# A nanobody against a RelE/ParE family toxin

The binder covers a patch of strand, helix and loop on a type II toxin-antitoxin system RelE/ParE family toxin from Gammaproteobacteria. This surface mixes acidic, basic and nonpolar side chains. All structures and binding effects here come from computation rather than experiment.

Target, possibly one domain of the protein: MCAEKTEQQEVDVYMSRRFEKYFDSLTEPEQKEVDEQIELIMDNPEIGEKKKGDLDFLRVHKFRMNNQQYLLAYSWVEQKVKIYLLSMGSHENFYDDQKRHRKADLRLIS

Starting nanobody: DVQLVESGGGLVQAGGSLRVSCAASGRTIDDYTMGWFRQAPGKEREFVAAIGWTGRSTYYADSVKGRFTISRDSAKNTVYLQMNSLKPEDTAVYYCAAKEGGGARYARNPSSYDYWGQGTQVTVSS

Predicted starting complex, target first:
């Protein structure tokens, strides 16, 4: 019987290229806010709403920044103890955008 | 796979400057977050600095912030650590490392890095 969380099994973070490009485009205060949200996800990888269907590999964490709601799409790969930060956005077509990246994202997290 | 070779270490007086380099081969450094770590005798390996996929995201340990600068040159497939205002407590073997994925701020844990160089000695005399 294996203890779940030990000092040797810290949560690792993989930031995809498109997430990093989005993150780099933010102002410094916005980056600090997103960093805090990523830390919340690291503390509880299941905090985001698990999606269904074609996007069932995703969780989406919602938060407010600059009086707008932002969506952060990530995958929690439990056996690797790794969070894959995949995309961020604030617009209505967010989920359609994630569907367009599905094949690449599934290869990345596999 | 990527192979990493550090160079540029040596002896330098306190207050001085030194630049160490990490030459990569096998794969482009643009596929990795690159980090610098250091280890003094009898101490654990500690994080120094990291630079993300795009080369624009950087993160530094508090002990070196303002004194050290990490950078990259994709054309030479090389990462640099410019170390200014050196102190005797900066004395260590400096290691270059690579991990897949971006996010320099989230690349502080040495266990998350898959590829390591052999290290280069930096000695800062009083």
């Amino acid at each position: 019987m294996c203890a779940e969380k030990t000092e040797q099994q810290e949560v690792d973070v993989y930031m995809s290229r498109r997430f990093e490009k989005y993150f780099d485009s933010l102002t410094e205060p916005e980056q600090k806010e997103v960093d805090e949200q990523i830390e919340l996800i690291m503390d509880n990888p299941e905090i985001g709403e698990k999606k269904k269907g074609d996007l069932d590999f995703l969780r989406v964490h919602k938060f407010r920044m600059n009086n707008q709601q932002y969506l952060l799409a990530y995958s929690w790969v439990e056996q690797k103890v790794k969070i894959y930060l995949l995309s961020m956005g604030s617009h209505e077509n967010f989920y359609d955008d994630q569907k367009r990246h599905r094949k690449a994202d599934l290869r990345l997290i596999s | 796979d990527v192979q990493l070779v550090e160079s540029g270490g040596g002896l330098v007086q306190a207050g001085g400057s030194l630049r160490v380099s990490c030459a990569a081969s096998g794969r482009t450094i643009d596929d990795y977050t690159m980090g610098w770590f250091r280890q003094a005798p009898g101490k654990e390996r500690e994080f120094v600095a990291a630079i993300g996929w795009t080369g624009r995201s950087t993160y530094y340990a508090d002990s070196v912030k303002g004194r050290f600068t990490i950078s990259r040159d994709s054309a030479k497939n090389t990462v640099y650590l410019q170390m200014n205002s050196l102190k005797p407590e900066d004395t260590a073997v400096y290691y270059c490392a690579a991990k897949e994925g971006g996010g320099a701020r989230y690349a502080r844990n040495p266990s998350s890095y898959d590829y390591w160089g052999q290290g280069t000695q930096v000695t800062v005399s009083s």

Numbering runs sequentially along each chain, without an antibody scheme. Each mutant is made from the baseline, the best design so far, and compared with it.

## The Glu10 loop and the Arg17–Glu20 helix

What does N109L do in CDR3, where Asn109 hydrogen-bonds to the target's Glu10?

Result: The mutant ranks worse and is dropped. It cannot be placed reliably on the target, so any reason is tentative, but leucine may be too greasy for an acidic neighbor.

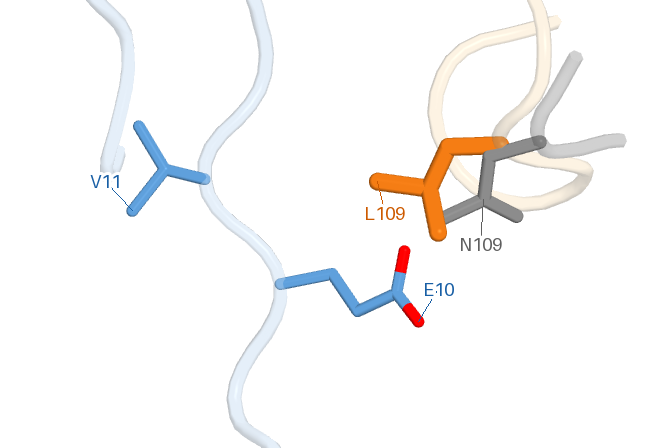
N109L near Glu10 and Val11, with the old side chain gray, the new one orange and target residues blue. In every panel, a dashed line is a polar contact in that particular model; the discussion ignores those that don't recur across predictions.

How does W53Y fare? In CDR2, Trp53 rests against the target's Tyr14 and Arg17 and makes a backbone hydrogen bond to Glu20.

Result: W53Y is predicted to improve binding and enters the baseline. Tyr53 keeps the hydrogen bond and lies against Arg17 and Glu20, while the binder's Thr54 loses its packing with Glu20. The smaller ring may fit this helix more comfortably.

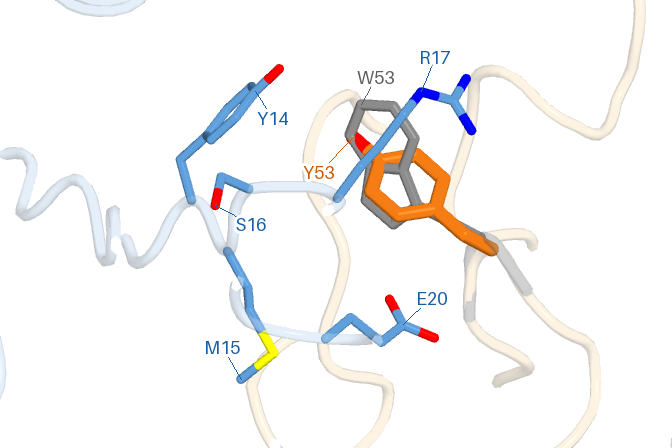
W53Y beside the target's Tyr14, Arg17 and Glu20.

What follows from Y53S, which replaces the ring lying against the target's Arg17 and Glu20?

Result: It is expected to hurt greatly, and Tyr53 stays. No dependable complex emerges. Serine is probably too small and polar to cover the hydrocarbon stems of these charged residues.

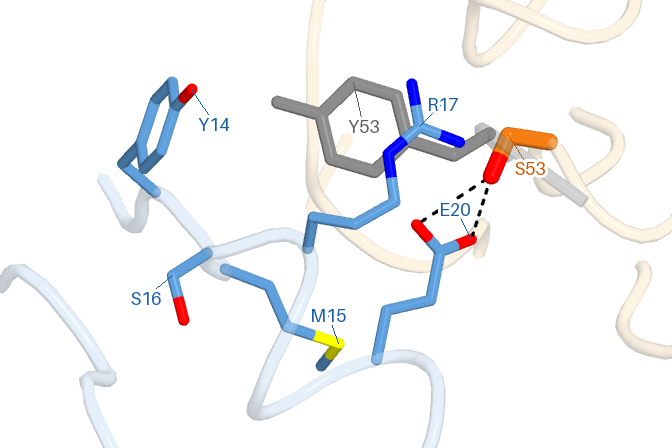
Y53S with the target's Tyr14, Arg17 and Glu20.

## CDR3 and the acidic helices

What happens when G103S joins R105H? Gly103 makes a backbone hydrogen bond to the target's Glu20, while Arg105 leans on Asp35 and forms salt bridges with Asp35 and Glu39.

Result: The pair ranks far worse and is discarded, its binding geometry uncertain. Mostly neutral histidine is a weaker partner for acids, and serine could crowd the loop, but their effects cannot be separated.

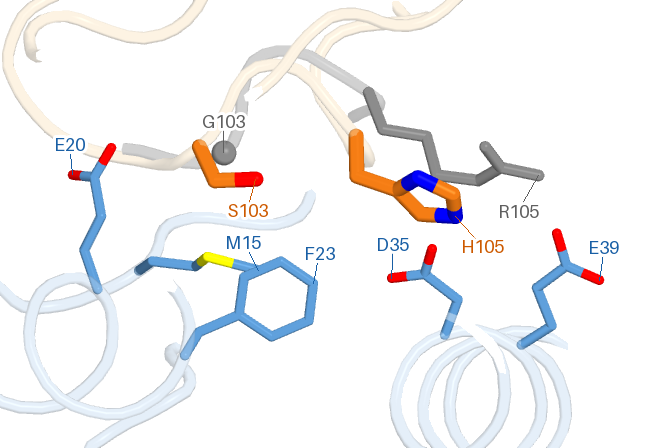
G103S and R105H with the target's Glu20, Asp35 and Glu39.

## Beside Asp24 and Glu10

How do R56K and N109T act together? Arg56 in CDR2 only grazes the target's Asp24, and Asn109 hydrogen-bonds to Glu10.

Result: The combination is predicted to be advantageous, and both mutations carry forward. Lys56 and Thr109 merely brush those same partners, so contacts explain neither the gain nor which mutation supplies it. The Asn109 hydrogen bond appears dispensable.

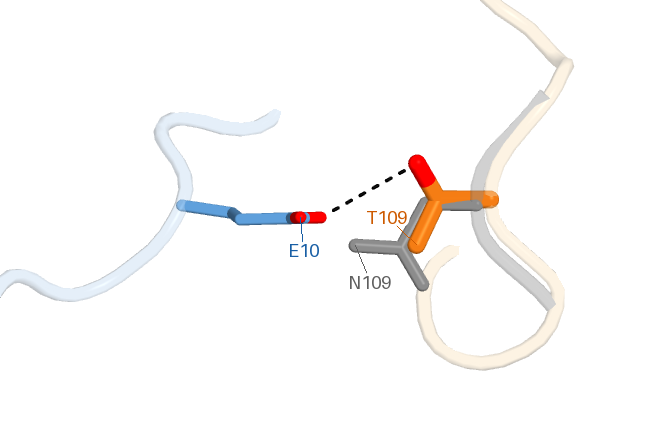
N109T beside the target's Glu10.

## CDR3 along the target strand

What do G101S and Y106R do? Gly101 skims the target's Tyr14 and Met15. Tyr106 nestles among Val13, Met15, Ile38 and Met42 and hydrogen-bonds to Asp35.

Result: Together they are predicted to impair binding severely and are set aside. The complex cannot be modelled reliably. Putting a charge into a nonpolar pocket is a plausible cause, although G101S may contribute.

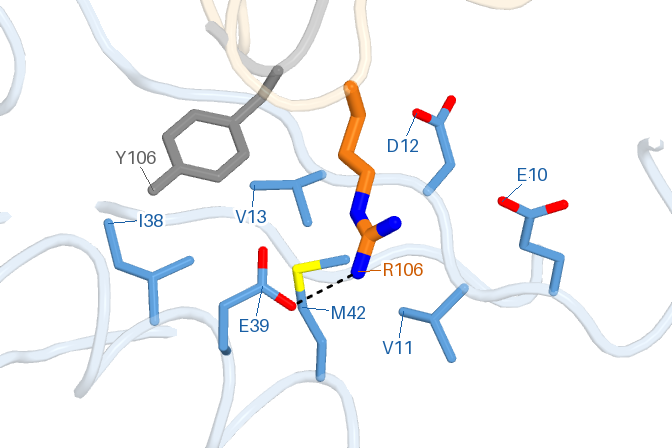
Y106R among the target's Val13, Ile38, Glu39 and Met42.

What is the effect of G102D, where Gly102 forms a backbone-to-backbone hydrogen bond with the target's Met15?

Result: The mutant ranks far worse, with no trustworthy placement, so glycine remains. Such close backbone pairing may leave little room for a side chain, and aspartate could also be repelled by the target's Glu20.

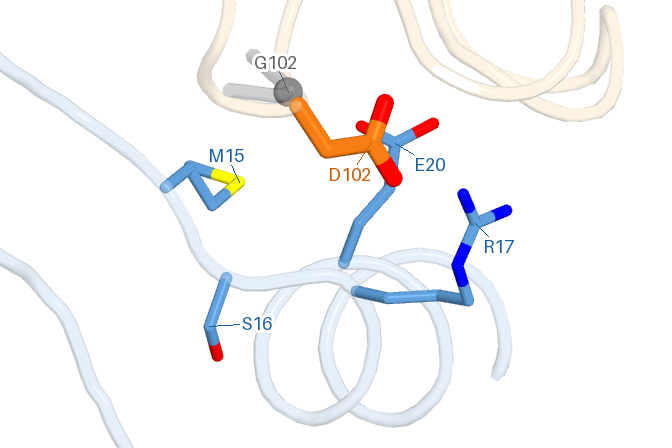
G102D laid onto the earlier design's pose, near the target's Met15, Arg17 and Glu20.

How does E100T turn out, given that Glu100 lies against the target's Tyr14?

Result: This mutation is expected to hurt and is not kept. Thr100 hardly reaches Tyr14, and the binder's Thr54 loses a backbone hydrogen bond to Glu20. Glutamate's longer stem probably meets the ring better.

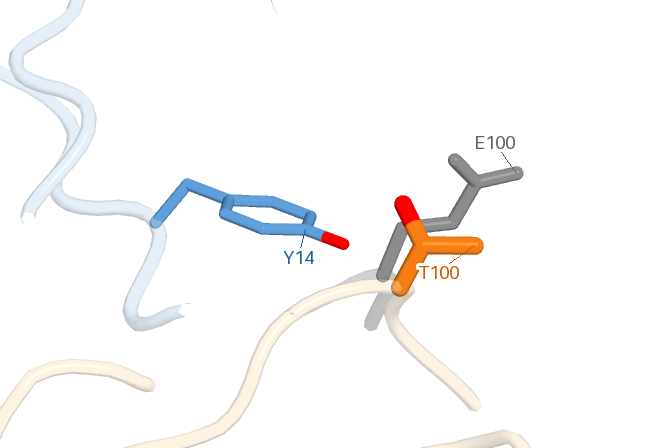
E100T next to the target's Tyr14.

What comes of S112R, at a serine with only a glancing contact to the target's Asp12?

Result: S112R is expected to help and joins the baseline. Arg112 lies against Asp12, forms a salt bridge with it and hydrogen-bonds to the Glu10 backbone. The binder's Arg105 also gains a salt bridge to Glu39. Length and positive charge seem to suit this acidic end of the strand.

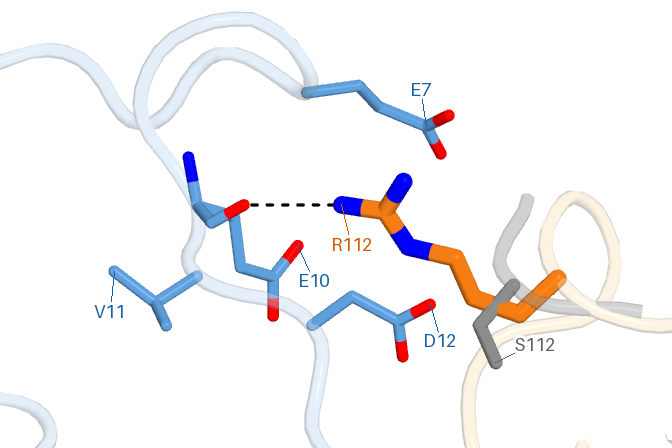
S112R with the target's Glu10, Val11 and Asp12.

## Around Glu20

How does Y53W fare alongside A107V? Tyr53 covers the target's Arg17 and Glu20, with a backbone hydrogen bond to the latter, while Ala107 in CDR3 has no lasting target contact.

Result: The pair is predicted to be very damaging and is rejected, with no convincing complex. Tryptophan already ranked below tyrosine, yet the starting design accommodated it. Valine may therefore disturb CDR3, though it is never tried alone.

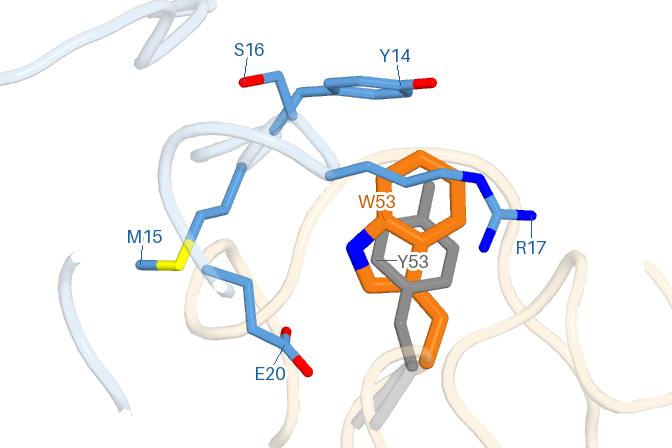
Y53W laid onto the earlier design's pose, beside the target's Tyr14, Arg17 and Glu20.

What about G52F with G103E? Gly52 in CDR2 lightly touches the target's Glu20, and Gly103 makes a backbone hydrogen bond to it.

Result: This mutant ranks far worse, leaving the baseline unchanged. Its position on the target is unresolved. Either larger side chain could crowd the interface, and Glu103 would bring like charges together.

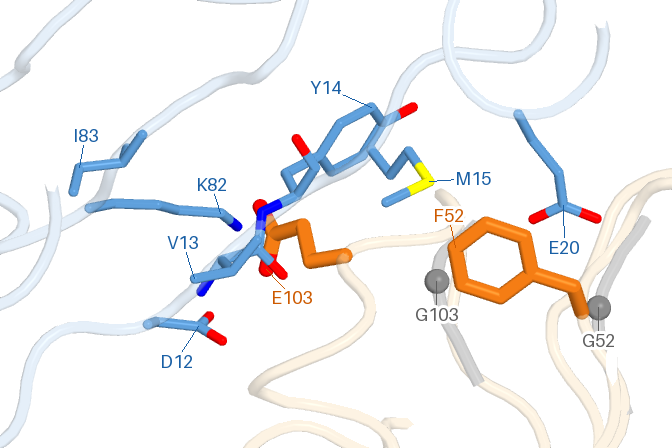
G52F and G103E laid onto the earlier design's pose, near the target's Tyr14, Met15 and Glu20.

What does Y53L do to the site where Tyr53 meets the target's Arg17 and Glu20?

Result: Leucine is predicted to improve binding and becomes part of the baseline. It preserves the packing and the backbone hydrogen bond, and the binder's Ser57 gains a hydrogen bond to Asp24. A compact nonpolar side chain may let CDR2 settle more closely.

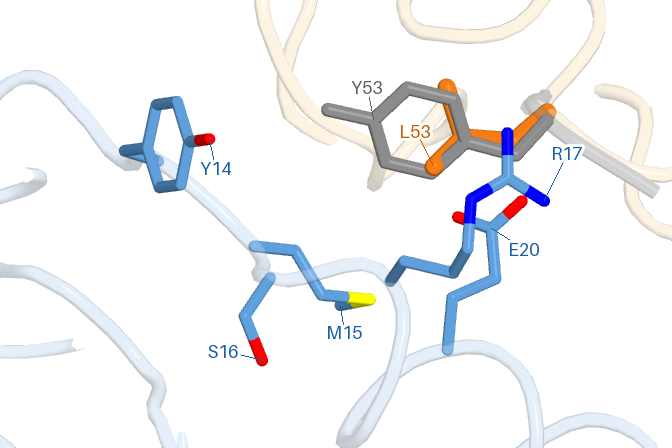
Y53L against the target's Arg17 and Glu20.

## The charged contacts of CDR3

How does K99E play out? Lys99 forms a salt bridge with the target's Asp12 and hydrogen-bonds to the Val13 backbone.

Result: Strong damage to binding is predicted, so lysine stays. Glu99 loses both interactions and rests against Tyr14. Other contacts rearrange: the binder's Tyr106 leaves Met42, Arg105 trades Glu39 for Asp35, and Arg112 moves its hydrogen bond from Glu10 to Val13. Repulsion from Asp12 probably displaces the loop.

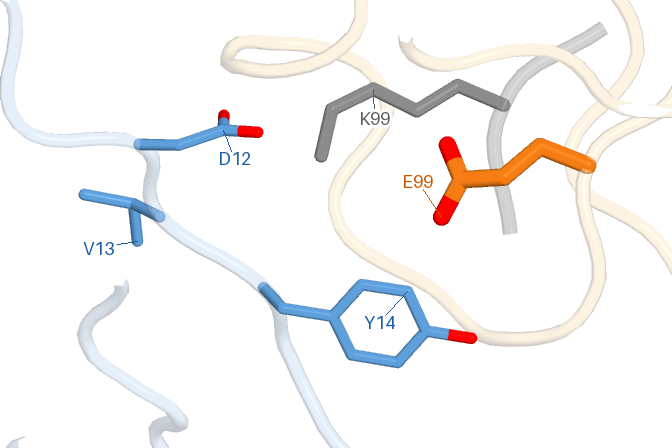
K99E with the target's Asp12, Val13 and Tyr14.

And R105K, where Arg105 now leans on the target's Asp35 and pairs with Glu39?

Result: R105K is predicted to be tolerated, ranking about level, and the baseline keeps arginine. Lys105 forms salt bridges with both acids, suggesting that either long, positive side chain can serve.

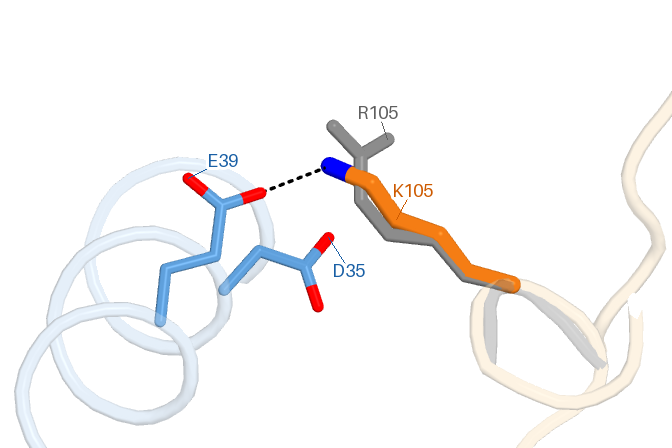
R105K beside the target's Asp35 and Glu39.

## CDR2 and CDR1 at Arg17

What is the outcome of L53N, given that Leu53 covers the target's Arg17 and Glu20 and makes a backbone hydrogen bond to Glu20?

Result: It ranks far worse and is dropped. Asn53 only grazes Glu20. Although the binder's Thr54 gains packing there, Asp31 loses its salt bridge to Arg17, and Ser57 and Gly103 lose hydrogen bonds to Asp24 and Glu20, respectively. Asparagine is close to leucine in size, so polarity is the likely problem.

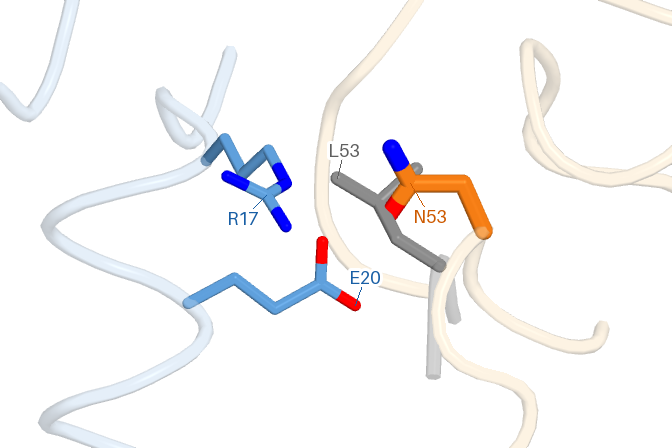
L53N near the target's Arg17 and Glu20.

How does L53I compare, replacing the same leucine against the target's Arg17 and Glu20?

Result: The ranking is about the same, and leucine is retained. Ile53 rests on Arg17 and makes backbone hydrogen bonds to Arg17 and Glu20. The binder's Thr54 gains contacts with Glu20 and Lys21. Nonpolar bulk seems to matter more than the exact branching.

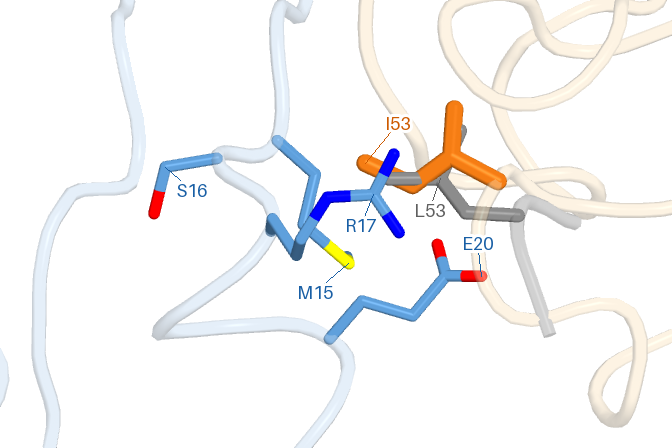
L53I beside the target's Arg17 and Glu20.

What does D30Y change in CDR1, where Asp30 makes a backbone hydrogen bond to the target's Arg17?

Result: It is predicted to be tolerated without clear benefit, so aspartate remains. Tyr30 keeps the bond, which needs no particular side chain, and adds packing against Arg17. That packing may simply offset the loss of a favorable charge.

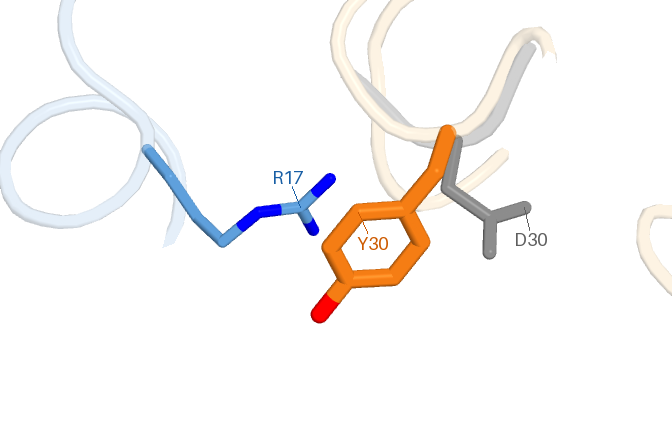
D30Y next to the target's Arg17.

What happens with D30H plus S111R? Asp30 has its backbone hydrogen bond to the target's Arg17, while Ser111 in CDR3 makes no persistent contact.

Result: The pair is expected to hurt and is not adopted. His30 keeps the bond and adds hydrogen bonding and packing with Arg17, while Arg111 finds no stable partner. The binder's Arg105 and Arg112 gain salt bridges, but Lys56 loses its packing against Asp24. These contacts do not clearly explain the decline, and neither mutation can be singled out.

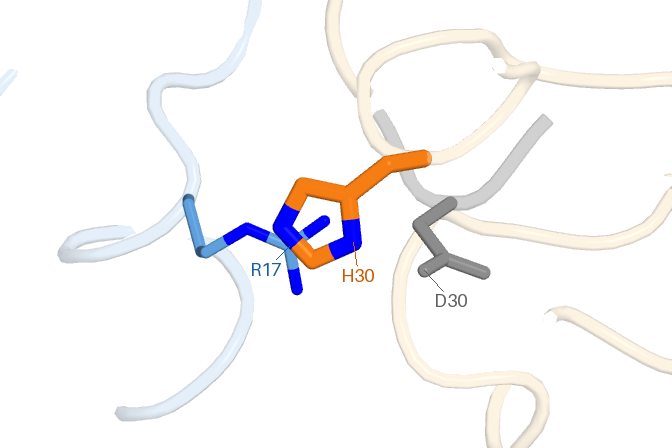
D30H next to the target's Arg17.

## What this target wants

The best design carries W53L, R56K, N109T and S112R. It ranks far better than the start, and its interface is predicted with confidence.

Final nanobody: DVQLVESGGGLVQAGGSLRVSCAASGRTIDDYTMGWFRQAPGKEREFVAAIGLTGKSTYYADSVKGRFTISRDSAKNTVYLQMNSLKPEDTAVYYCAAKEGGGARYARTPSRYDYWGQGTQVTVSS

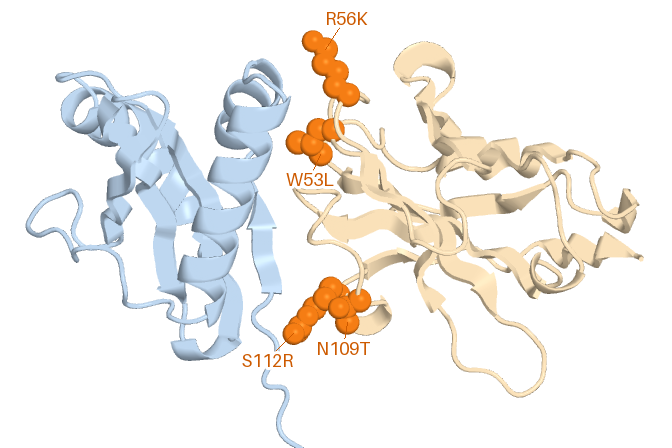
The final complex, with the target pale blue, the binder pale orange and side chains that differ from the start as orange spheres.

The predictions favor positive side chains facing the target's acids: binder Lys99 and Arg112 at Asp12, and arginine or lysine at 105 beside Asp35 and Glu39. At binder position 53 they favor leucine or isoleucine against Arg17 and Glu20, with aromatic rings less suitable.

They also support keeping the binder's Tyr106 among Val13, Met15, Ile38 and Met42, and Gly103 beside Glu20, though both are changed only in double mutants. Gly102 suits the backbone pairing with Met15, and Glu100 is preferred to threonine beside Tyr14. Around this core, the binder's Asp30 and Asp31 hold Arg17, while Thr54, Lys56 and Ser57 meet Asp24.

The predictions argue against acids at binder positions 99 and 102, small polar residues at 53, leucine at 109, and added bulk at the interface glycines. Extra contacts alone do not ensure a better ranking.